# Design review: a nanobody against a Luteimonas GNAT acetyltransferase

The starting design was a 125-residue nanobody that lay across a strand and a neighbouring helix of its target, a GNAT superfamily N-acetyltransferase from an unclassified Luteimonas.

Target sequence: MPALEIVPLQWVIEDAGVLIGGLSAELYLGWLSIHVLWVDEAVRHRGFGTRLLRHAEDAARAQGAHAAFLDTFDWQALAFYRRHGYACFGTLDDFPPGHTRHFLRKSLVAVDAPP

Starting nanobody: QVQLVESGGGSVQAGGSLRLSCAASGNTPLLSLVGWFRQGPGKEREGVASILTFLDLTYYTDSVKGRFTISQDNAKNTIYLQMNSLKPEDTAMYFCAGSSYGVRNTLDPAYYDYWGRGTQVTVSS

Predicted complex (target, then binder):
Amino acid sequence: MPALEIVPLQWVIEDAGVLIGGLSAELYLGWLSIHVLWVDEAVRHRGFGTRLLRHAEDAARAQGAHAAFLDTFDWQALAFYRRHGYACFGTLDDFPPGHTRHFLRKSLVAVDAPP
Amino acid sequence: QVQLVESGGGSVQAGGSLRLSCAASGNTPLLSLVGWFRQGPGKEREGVASILTFLDLTYYTDSVKGRFTISQDNAKNTIYLQMNSLKPEDTAMYFCAGSSYGVRNTLDPAYYDYWGRGTQVTVSS
Repeated sequence: MPALEIVPLQWVIEDAGVLIGGLSAELYLGWLSIHVLWVDEAVRHRGFGTRLLRHAEDAARAQGAHAAFLDTFDWQALAFYRRHGYACFGTLDDFPPGHTRHFLRKSLVAVDAPP
Repeated sequence: QVQLVESGGGSVQAGGSLRLSCAASGNTPLLSLVGWFRQGPGKEREGVASILTFLDLTYYTDSVKGRFTISQDNAKNTIYLQMNSLKPEDTAMYFCAGSSYGVRNTLDPAYYDYWGRGTQVTVSS
């Protein structure tokens, strides 16, 4: 059985003492599991979300992670994650009714890509 | 293991300038937060400036605002503290500190995991 050490990862963006974003995740079993990525609407599209996501991926890679995964709802930031190389590997339809929950993954290294 | 190495300290007259550098060496985790701290004679260590490296977002203690600038050079993996309009009160041992996880942009030393040995700055009147 592989070692089951869970490393919580958290970054908080403060500007002049005001919280404007953050990322919360866990690292274990060689994967980065992203739970929350949030950037305040007033500073959205300034690239903070992209930089925060890339930084979390880099930090996970430096600790030996080979992949990342997350889930998101169809009304959330699906397009954002797809632009950053996350690919859907599963869905739950009607969760809630009339909507779809997407499960996305990304390789952080090119080690296990099948030919 | 992470090794933070400060350089650029020295002696200068009041009103002068110095530029401190902090370089990470060895098997360095990705640093998310870097800060400069100082400890003057008979005083407690205090935070001076910090930067969230991935956002280039800075924070300063009030006594140095407008005089000190923290910055980074990603190509050299180096963090700088430019100290202008130096005062005798700025005389201290200056420490670079860093953290990779559980971070926020702060001058609270409890959020810093890695510490350099320090470089002396002396400002004469």

All structures and outcomes here are computed predictions, untested by experiment. Numbering runs sequentially along each chain and follows no antibody scheme.

In CDR1, Leu30 rested on the target helix, and Ser32 hydrogen-bonded to target Trp11 and His55. In CDR2, Phe54 and Leu55 covered a largely hydrophobic patch between helix and strand. CDR3 followed the strand, forming backbone hydrogen bonds with target Gln10 and Val12 and a salt bridge with Glu14.

## 1. Phe54→Thr and Ser100→Met

With Phe54→Thr in CDR2 and Ser100→Met in CDR3, the modelled interface deteriorated sharply. Phe54 had nestled against target Trp11, Leu52 and His55, while the Ser100 backbone had hydrogen-bonded to Trp11. The mutant could not be placed reliably, and this pairing could not show which swap was responsible.

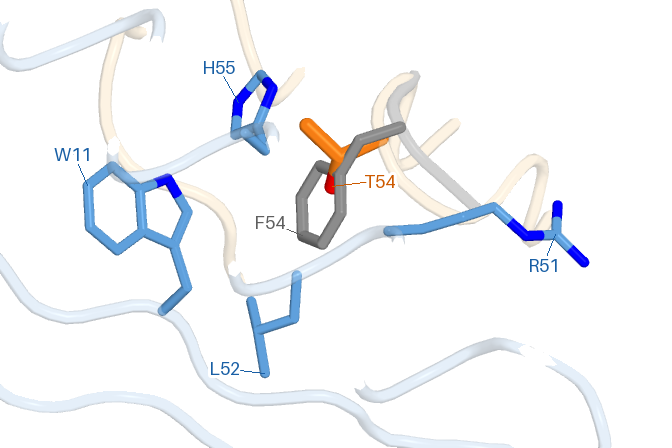
Phe54→Thr is overlaid on the earlier pose, with the old side chain gray, the new one orange, and target Trp11, Arg51, Leu52 and His55 blue. Here and below, any dashes link polar atoms that lie close in one sampled model; the text counts only contacts that most of the models share.

## 2. Phe54→Asp

The Phe54→Asp mutant was expected to be a far weaker binder. No dependable pose emerged. Aspartate replaced a broad aromatic face with a short, charged group, probably costly to bury beside target Trp11 and Leu52.

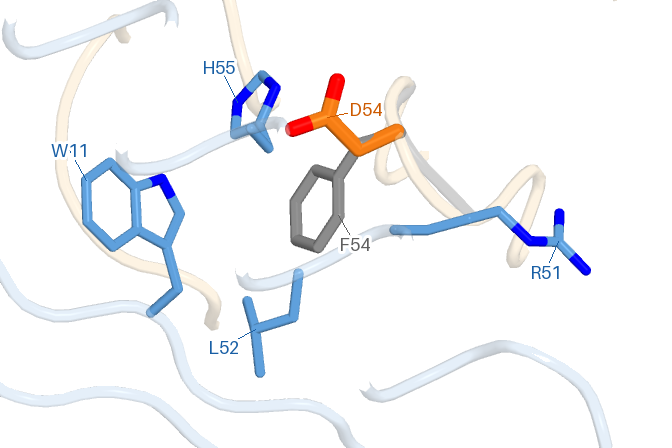
Phe54→Asp is overlaid on the earlier pose beside target Trp11, Arg51, Leu52 and His55.

## 3. Phe54→Val

Phe54→Val also made the modelled interface much worse, leaving the pose uncertain. Hydrophobicity alone seemed insufficient: valine probably lacked the reach and flat surface to span target Trp11 and His55. The starting sequence remained the working design.

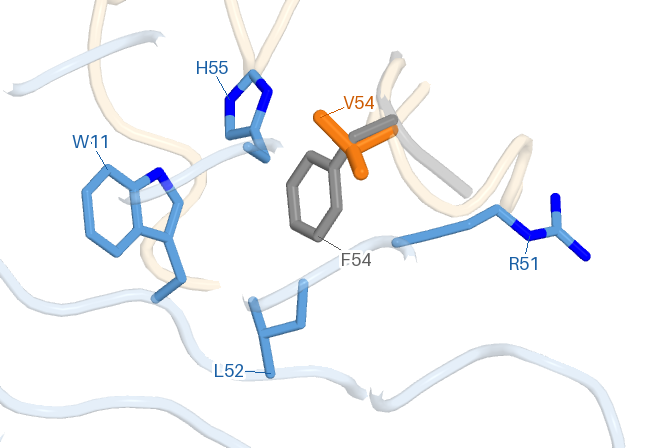
Phe54→Val is superimposed on the earlier pose near target Trp11, Arg51, Leu52 and His55.

## 4. Pro29→Ala and Tyr101→Asn

Pro29→Ala in CDR1 and Tyr101→Asn in CDR3 together improved the modelled interface. Tyr101 had lain against target Leu9 and hydrogen-bonded to Gln63. Asn101 kept the Leu9 contact and bonded instead to the backbone of target Pro8, a suitable partner for a short amide.

Ala29 grazed the target helix, where proline had made no lasting contact, and binder Leu30 traded target His55 for Ala62 and Gln63. Removing proline may have let CDR1 settle differently, but neither swap was tested alone. Both entered the working design.

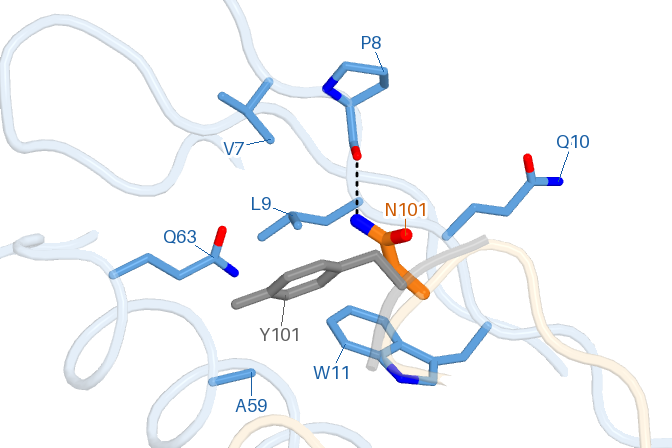
Tyr101→Asn is shown with target residues including Pro8, Leu9, Gln10 and Gln63.

## 5. Gly102→Val

The CDR3 swap Gly102→Val was expected to give a weaker binder and was set aside. Glycine had formed a backbone-to-backbone hydrogen bond with target Gln10. Valine only brushed that residue, although binder Asn101 picked up a backbone bond to it. The branched side chain apparently did not settle against the strand in this setting.

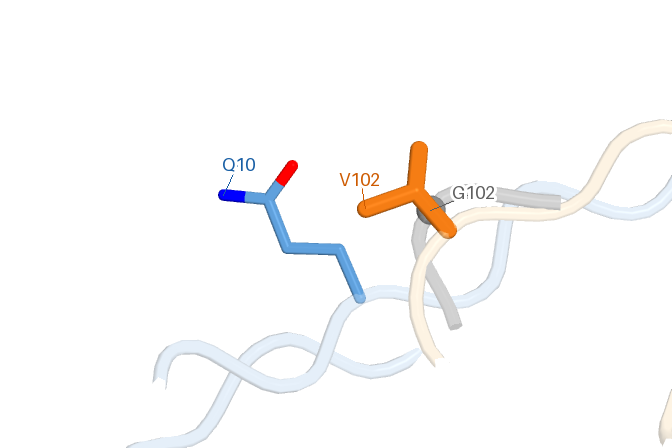
Gly102→Val is shown beside target Gln10.

## 6. Leu52→Ile

The modelled interface improved with Leu52→Ile in the binder's CDR2, and the swap was kept. Leucine had skimmed target Ile13, and isoleucine skimmed both Ile13 and Glu14. Binder Phe54 gained contact with target Arg51, while binder Leu30 lost target Ala62. Moving the side-chain branch closer to the backbone may have adjusted CDR2, since the direct contacts explained little.

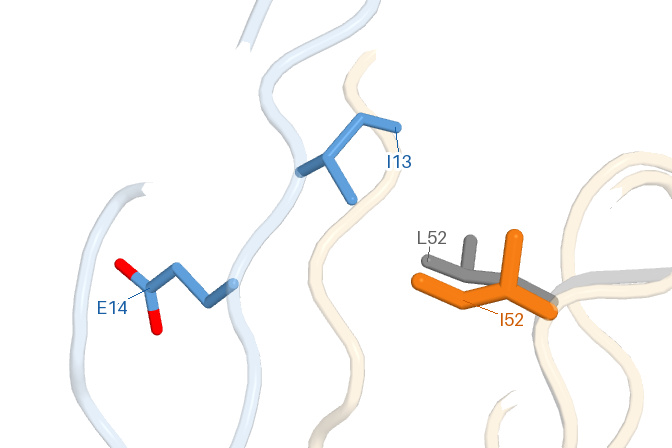
Binder Leu52→Ile is shown with target Ile13 and Glu14.

## 7. Leu33→Ile

Leu33→Ile in CDR1 left the modelled interface about level and was not adopted. Neither side chain engaged the target consistently. Binder Leu57 lost contact with target Phe48 at no evident cost.

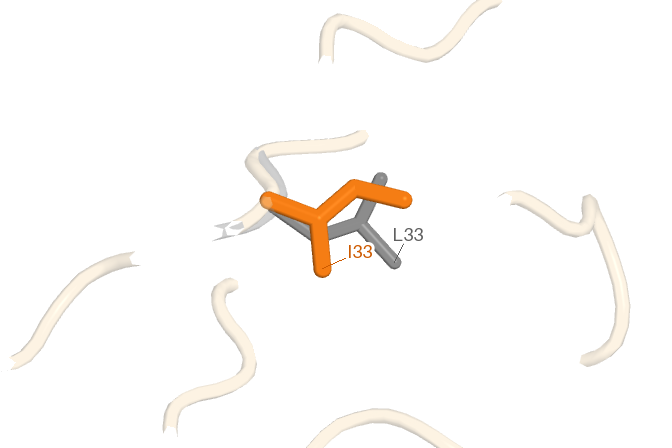
Leu33→Ile is shown with no target residue near enough to draw.

## 8. Arg104→Asn

After Arg104→Asn in CDR3, predicted binding was essentially unchanged. Arginine had leaned on target Glu14 and formed a salt bridge with it, whereas asparagine only grazed Val12 and Glu14. The charge pair therefore seemed dispensable, as is common where water competes for both partners. The working design kept arginine.

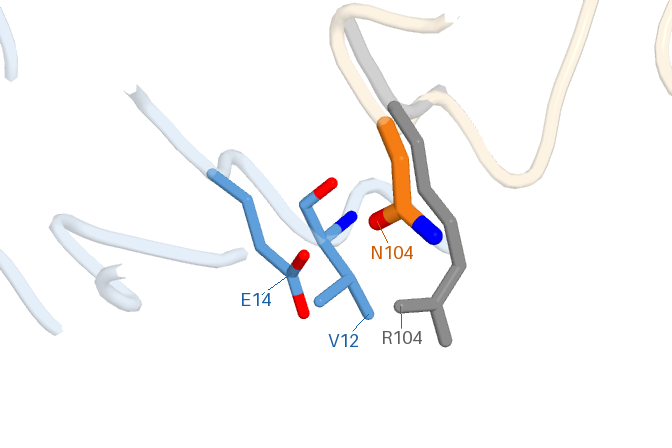
Arg104→Asn is shown with target Val12 and Glu14.

## 9. Gly102→Val

Made on the working design that now carried Ile52, Gly102→Val was expected to give a stronger binder and was adopted. This time valine kept the backbone bond to target Gln10, added one to Val12, and set its side chain against Trp11 and Ile13. Binder Val103 gave up its Val12 bond and Trp11 contact, suggesting that CDR3 had shifted along the strand.

Elsewhere, binder Tyr59 gained packing and a hydrogen bond at target Glu14, binder Ser32 closed against Trp11, and binder Leu30 left target Ala59. Only Leu52→Ile distinguished this mutant from mutant 5, so valine's predicted benefit depended on a residue in another loop.

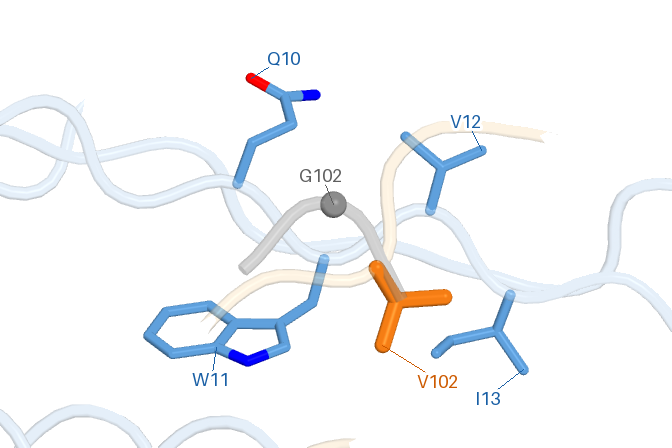
Gly102→Val is shown with target Gln10, Trp11, Val12 and Ile13.

## 10. Leu30→Ile and Ala110→Lys

Combining Leu30→Ile in CDR1 with Ala110→Lys in CDR3 made no appreciable difference to predicted binding. Isoleucine met target Gln63 as leucine had, and position 110 stayed clear of steady contact. The backbone bond from binder Ser100 to target Trp11 disappeared without an obvious penalty. Neither swap was kept.

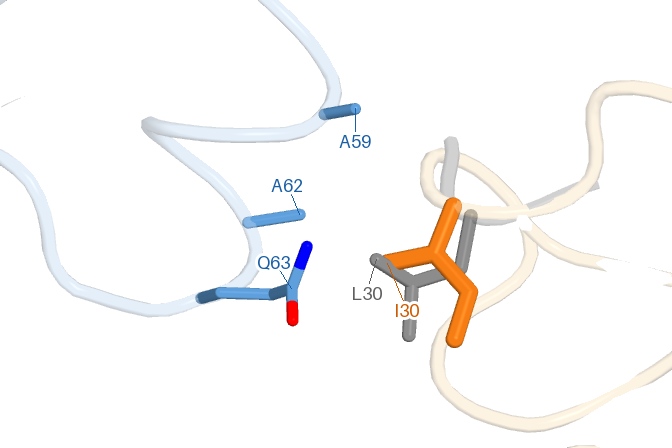
Leu30→Ile is shown with target Ala59, Ala62 and Gln63.

## 11. Ser100→Val

The Ser100→Val mutant was expected to bind about as well as the working design and did not replace it. The hydrogen bond to target Trp11 survived, consistent with its coming from the binder's backbone. Binder Arg104 gained packing against target Glu14, to no clear benefit.

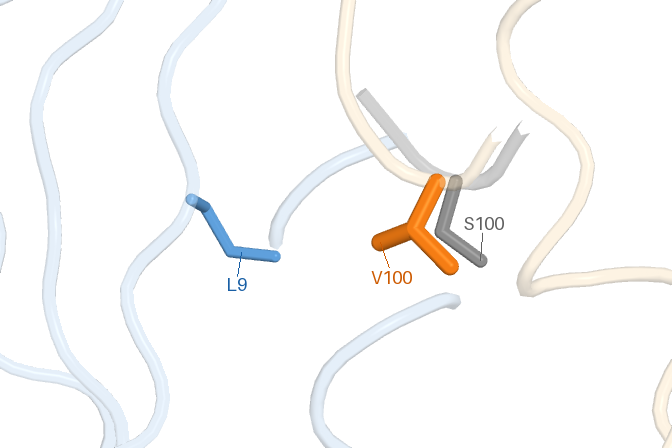
Ser100→Val is shown beside target Leu9.

## 12. Ser100→Phe

With Ser100→Phe, the modelled interface neither improved nor deteriorated appreciably. The backbone bond remained, the ring reached target Leu9, Trp11 and Ala59, and binder Ala29, Asn101 and Arg104 gained contacts. However, binder Ser32 lost its hydrogen bond to Trp11 and its packing against Trp11 and His55. Gains and losses may have cancelled, and serine stayed.

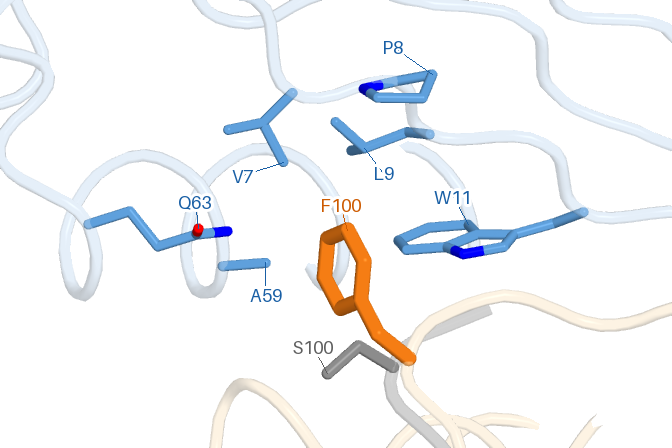
Ser100→Phe is shown with target residues including Leu9, Trp11 and Ala59.

## 13. Ile52→Asp

Binder Ile52→Asp caused a severe deterioration of the modelled interface. In the working design, isoleucine now sat against target Ile13, but the mutant had no trustworthy pose. A carboxylate probably suited this nonpolar neighbour far less than either leucine or isoleucine had.

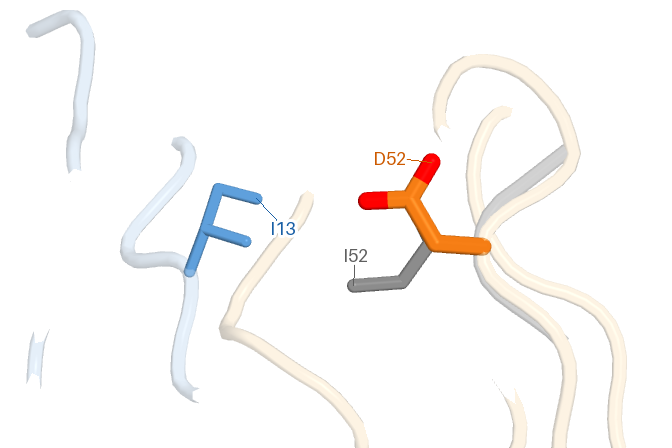
Ile52→Asp is overlaid on the earlier pose beside target Ile13.

## 14. Leu30→Ile

On its own, Leu30→Ile left expected binding much the same and was not carried forward. Both isomers rested against target Gln63. As in mutant 10, this contact seemed indifferent to where the side chain branched.

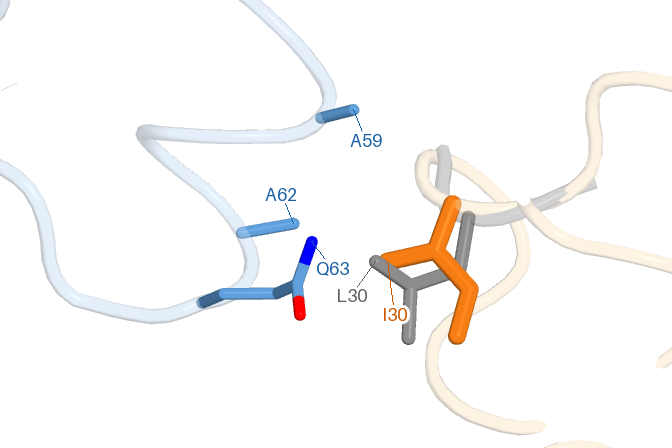
Leu30→Ile is shown near target Ala59, Ala62 and Gln63.

## 15. Phe54→Arg

A far weaker binder was predicted for Phe54→Arg. The ring had contacted target Trp11, Arg51, Leu52 and His55, and without it no reliable placement was found. Arginine offered length, but would have brought positive charge into a largely hydrophobic site beside target Arg51. Together with the earlier swaps here, this suggested a need for a large, uncharged surface.

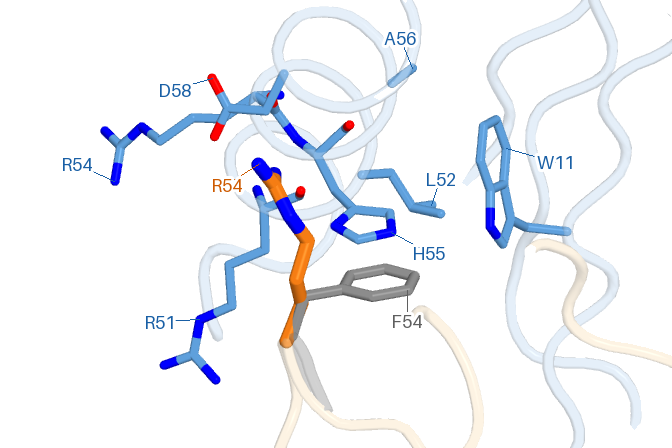
Binder Phe54→Arg is overlaid on the earlier pose among target residues including Trp11, Arg51, Leu52 and His55.

## 16. Val102→Asn

The modelled interface deteriorated greatly with Val102→Asn, so valine stayed. Asparagine merely brushed target Gln10, losing the backbone bonds to Gln10 and Val12 and the packing against Trp11 and Ile13. Binder Ser32, Ile52 and Tyr59 also lost interactions with the strand, which gains at Leu30, Leu55 and Arg104 did not offset. A polar amide probably could not occupy valine's nonpolar seat.

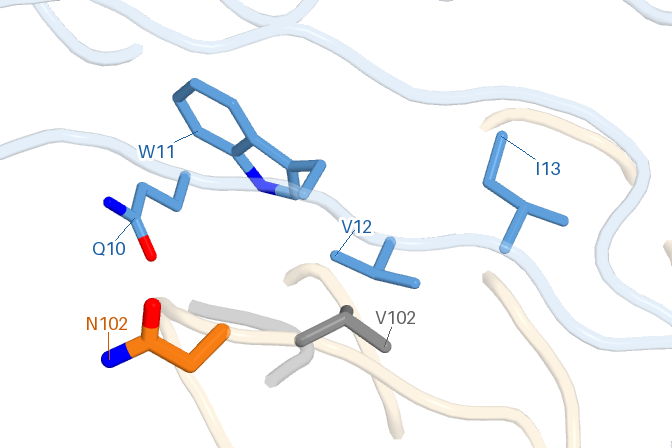
Val102→Asn is shown with target Gln10, Trp11, Val12 and Ile13.

## The resulting design

The best design was mutant 9, carrying Pro29→Ala, Leu52→Ile, Tyr101→Asn and Gly102→Val. Its interface was modelled with confidence, and it was expected to be a far stronger binder than the start.

Final nanobody: QVQLVESGGGSVQAGGSLRLSCAASGNTALLSLVGWFRQGPGKEREGVASIITFLDLTYYTDSVKGRFTISQDNAKNTIYLQMNSLKPEDTAMYFCAGSSNVVRNTLDPAYYDYWGRGTQVTVSS

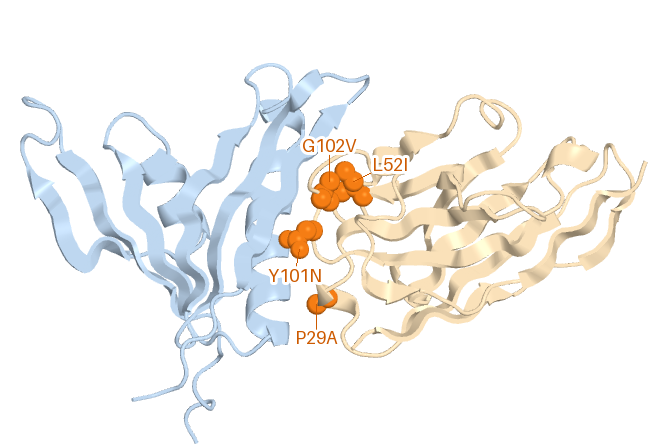
The final complex shows the target in pale blue and the binder in pale orange, with side chains that differ from the start as orange spheres.

## What this target wants from a binder

The predictions favored hydrophobic cover over target Trp11, Ile13 and the adjoining helix, together with backbone pairing along Gln10 and Val12. On the binder, that meant an aromatic ring at 54, isoleucine at 52 and valine at 102, with the valine helping only once Ile52 was present. Ala29 and Asn101 were favored as a pair. Ser32, Leu55 and Tyr59 made supporting contacts but were never varied.

Binder positions 30, 33, 100, 104 and 110 tolerated the swaps tried without gain, and neither extra contacts nor a salt bridge guaranteed a better prediction. The models argued against small or charged residues at 54, an acid at 52 and a polar amide at 102. They also favored retesting a rejected swap after its surroundings have changed.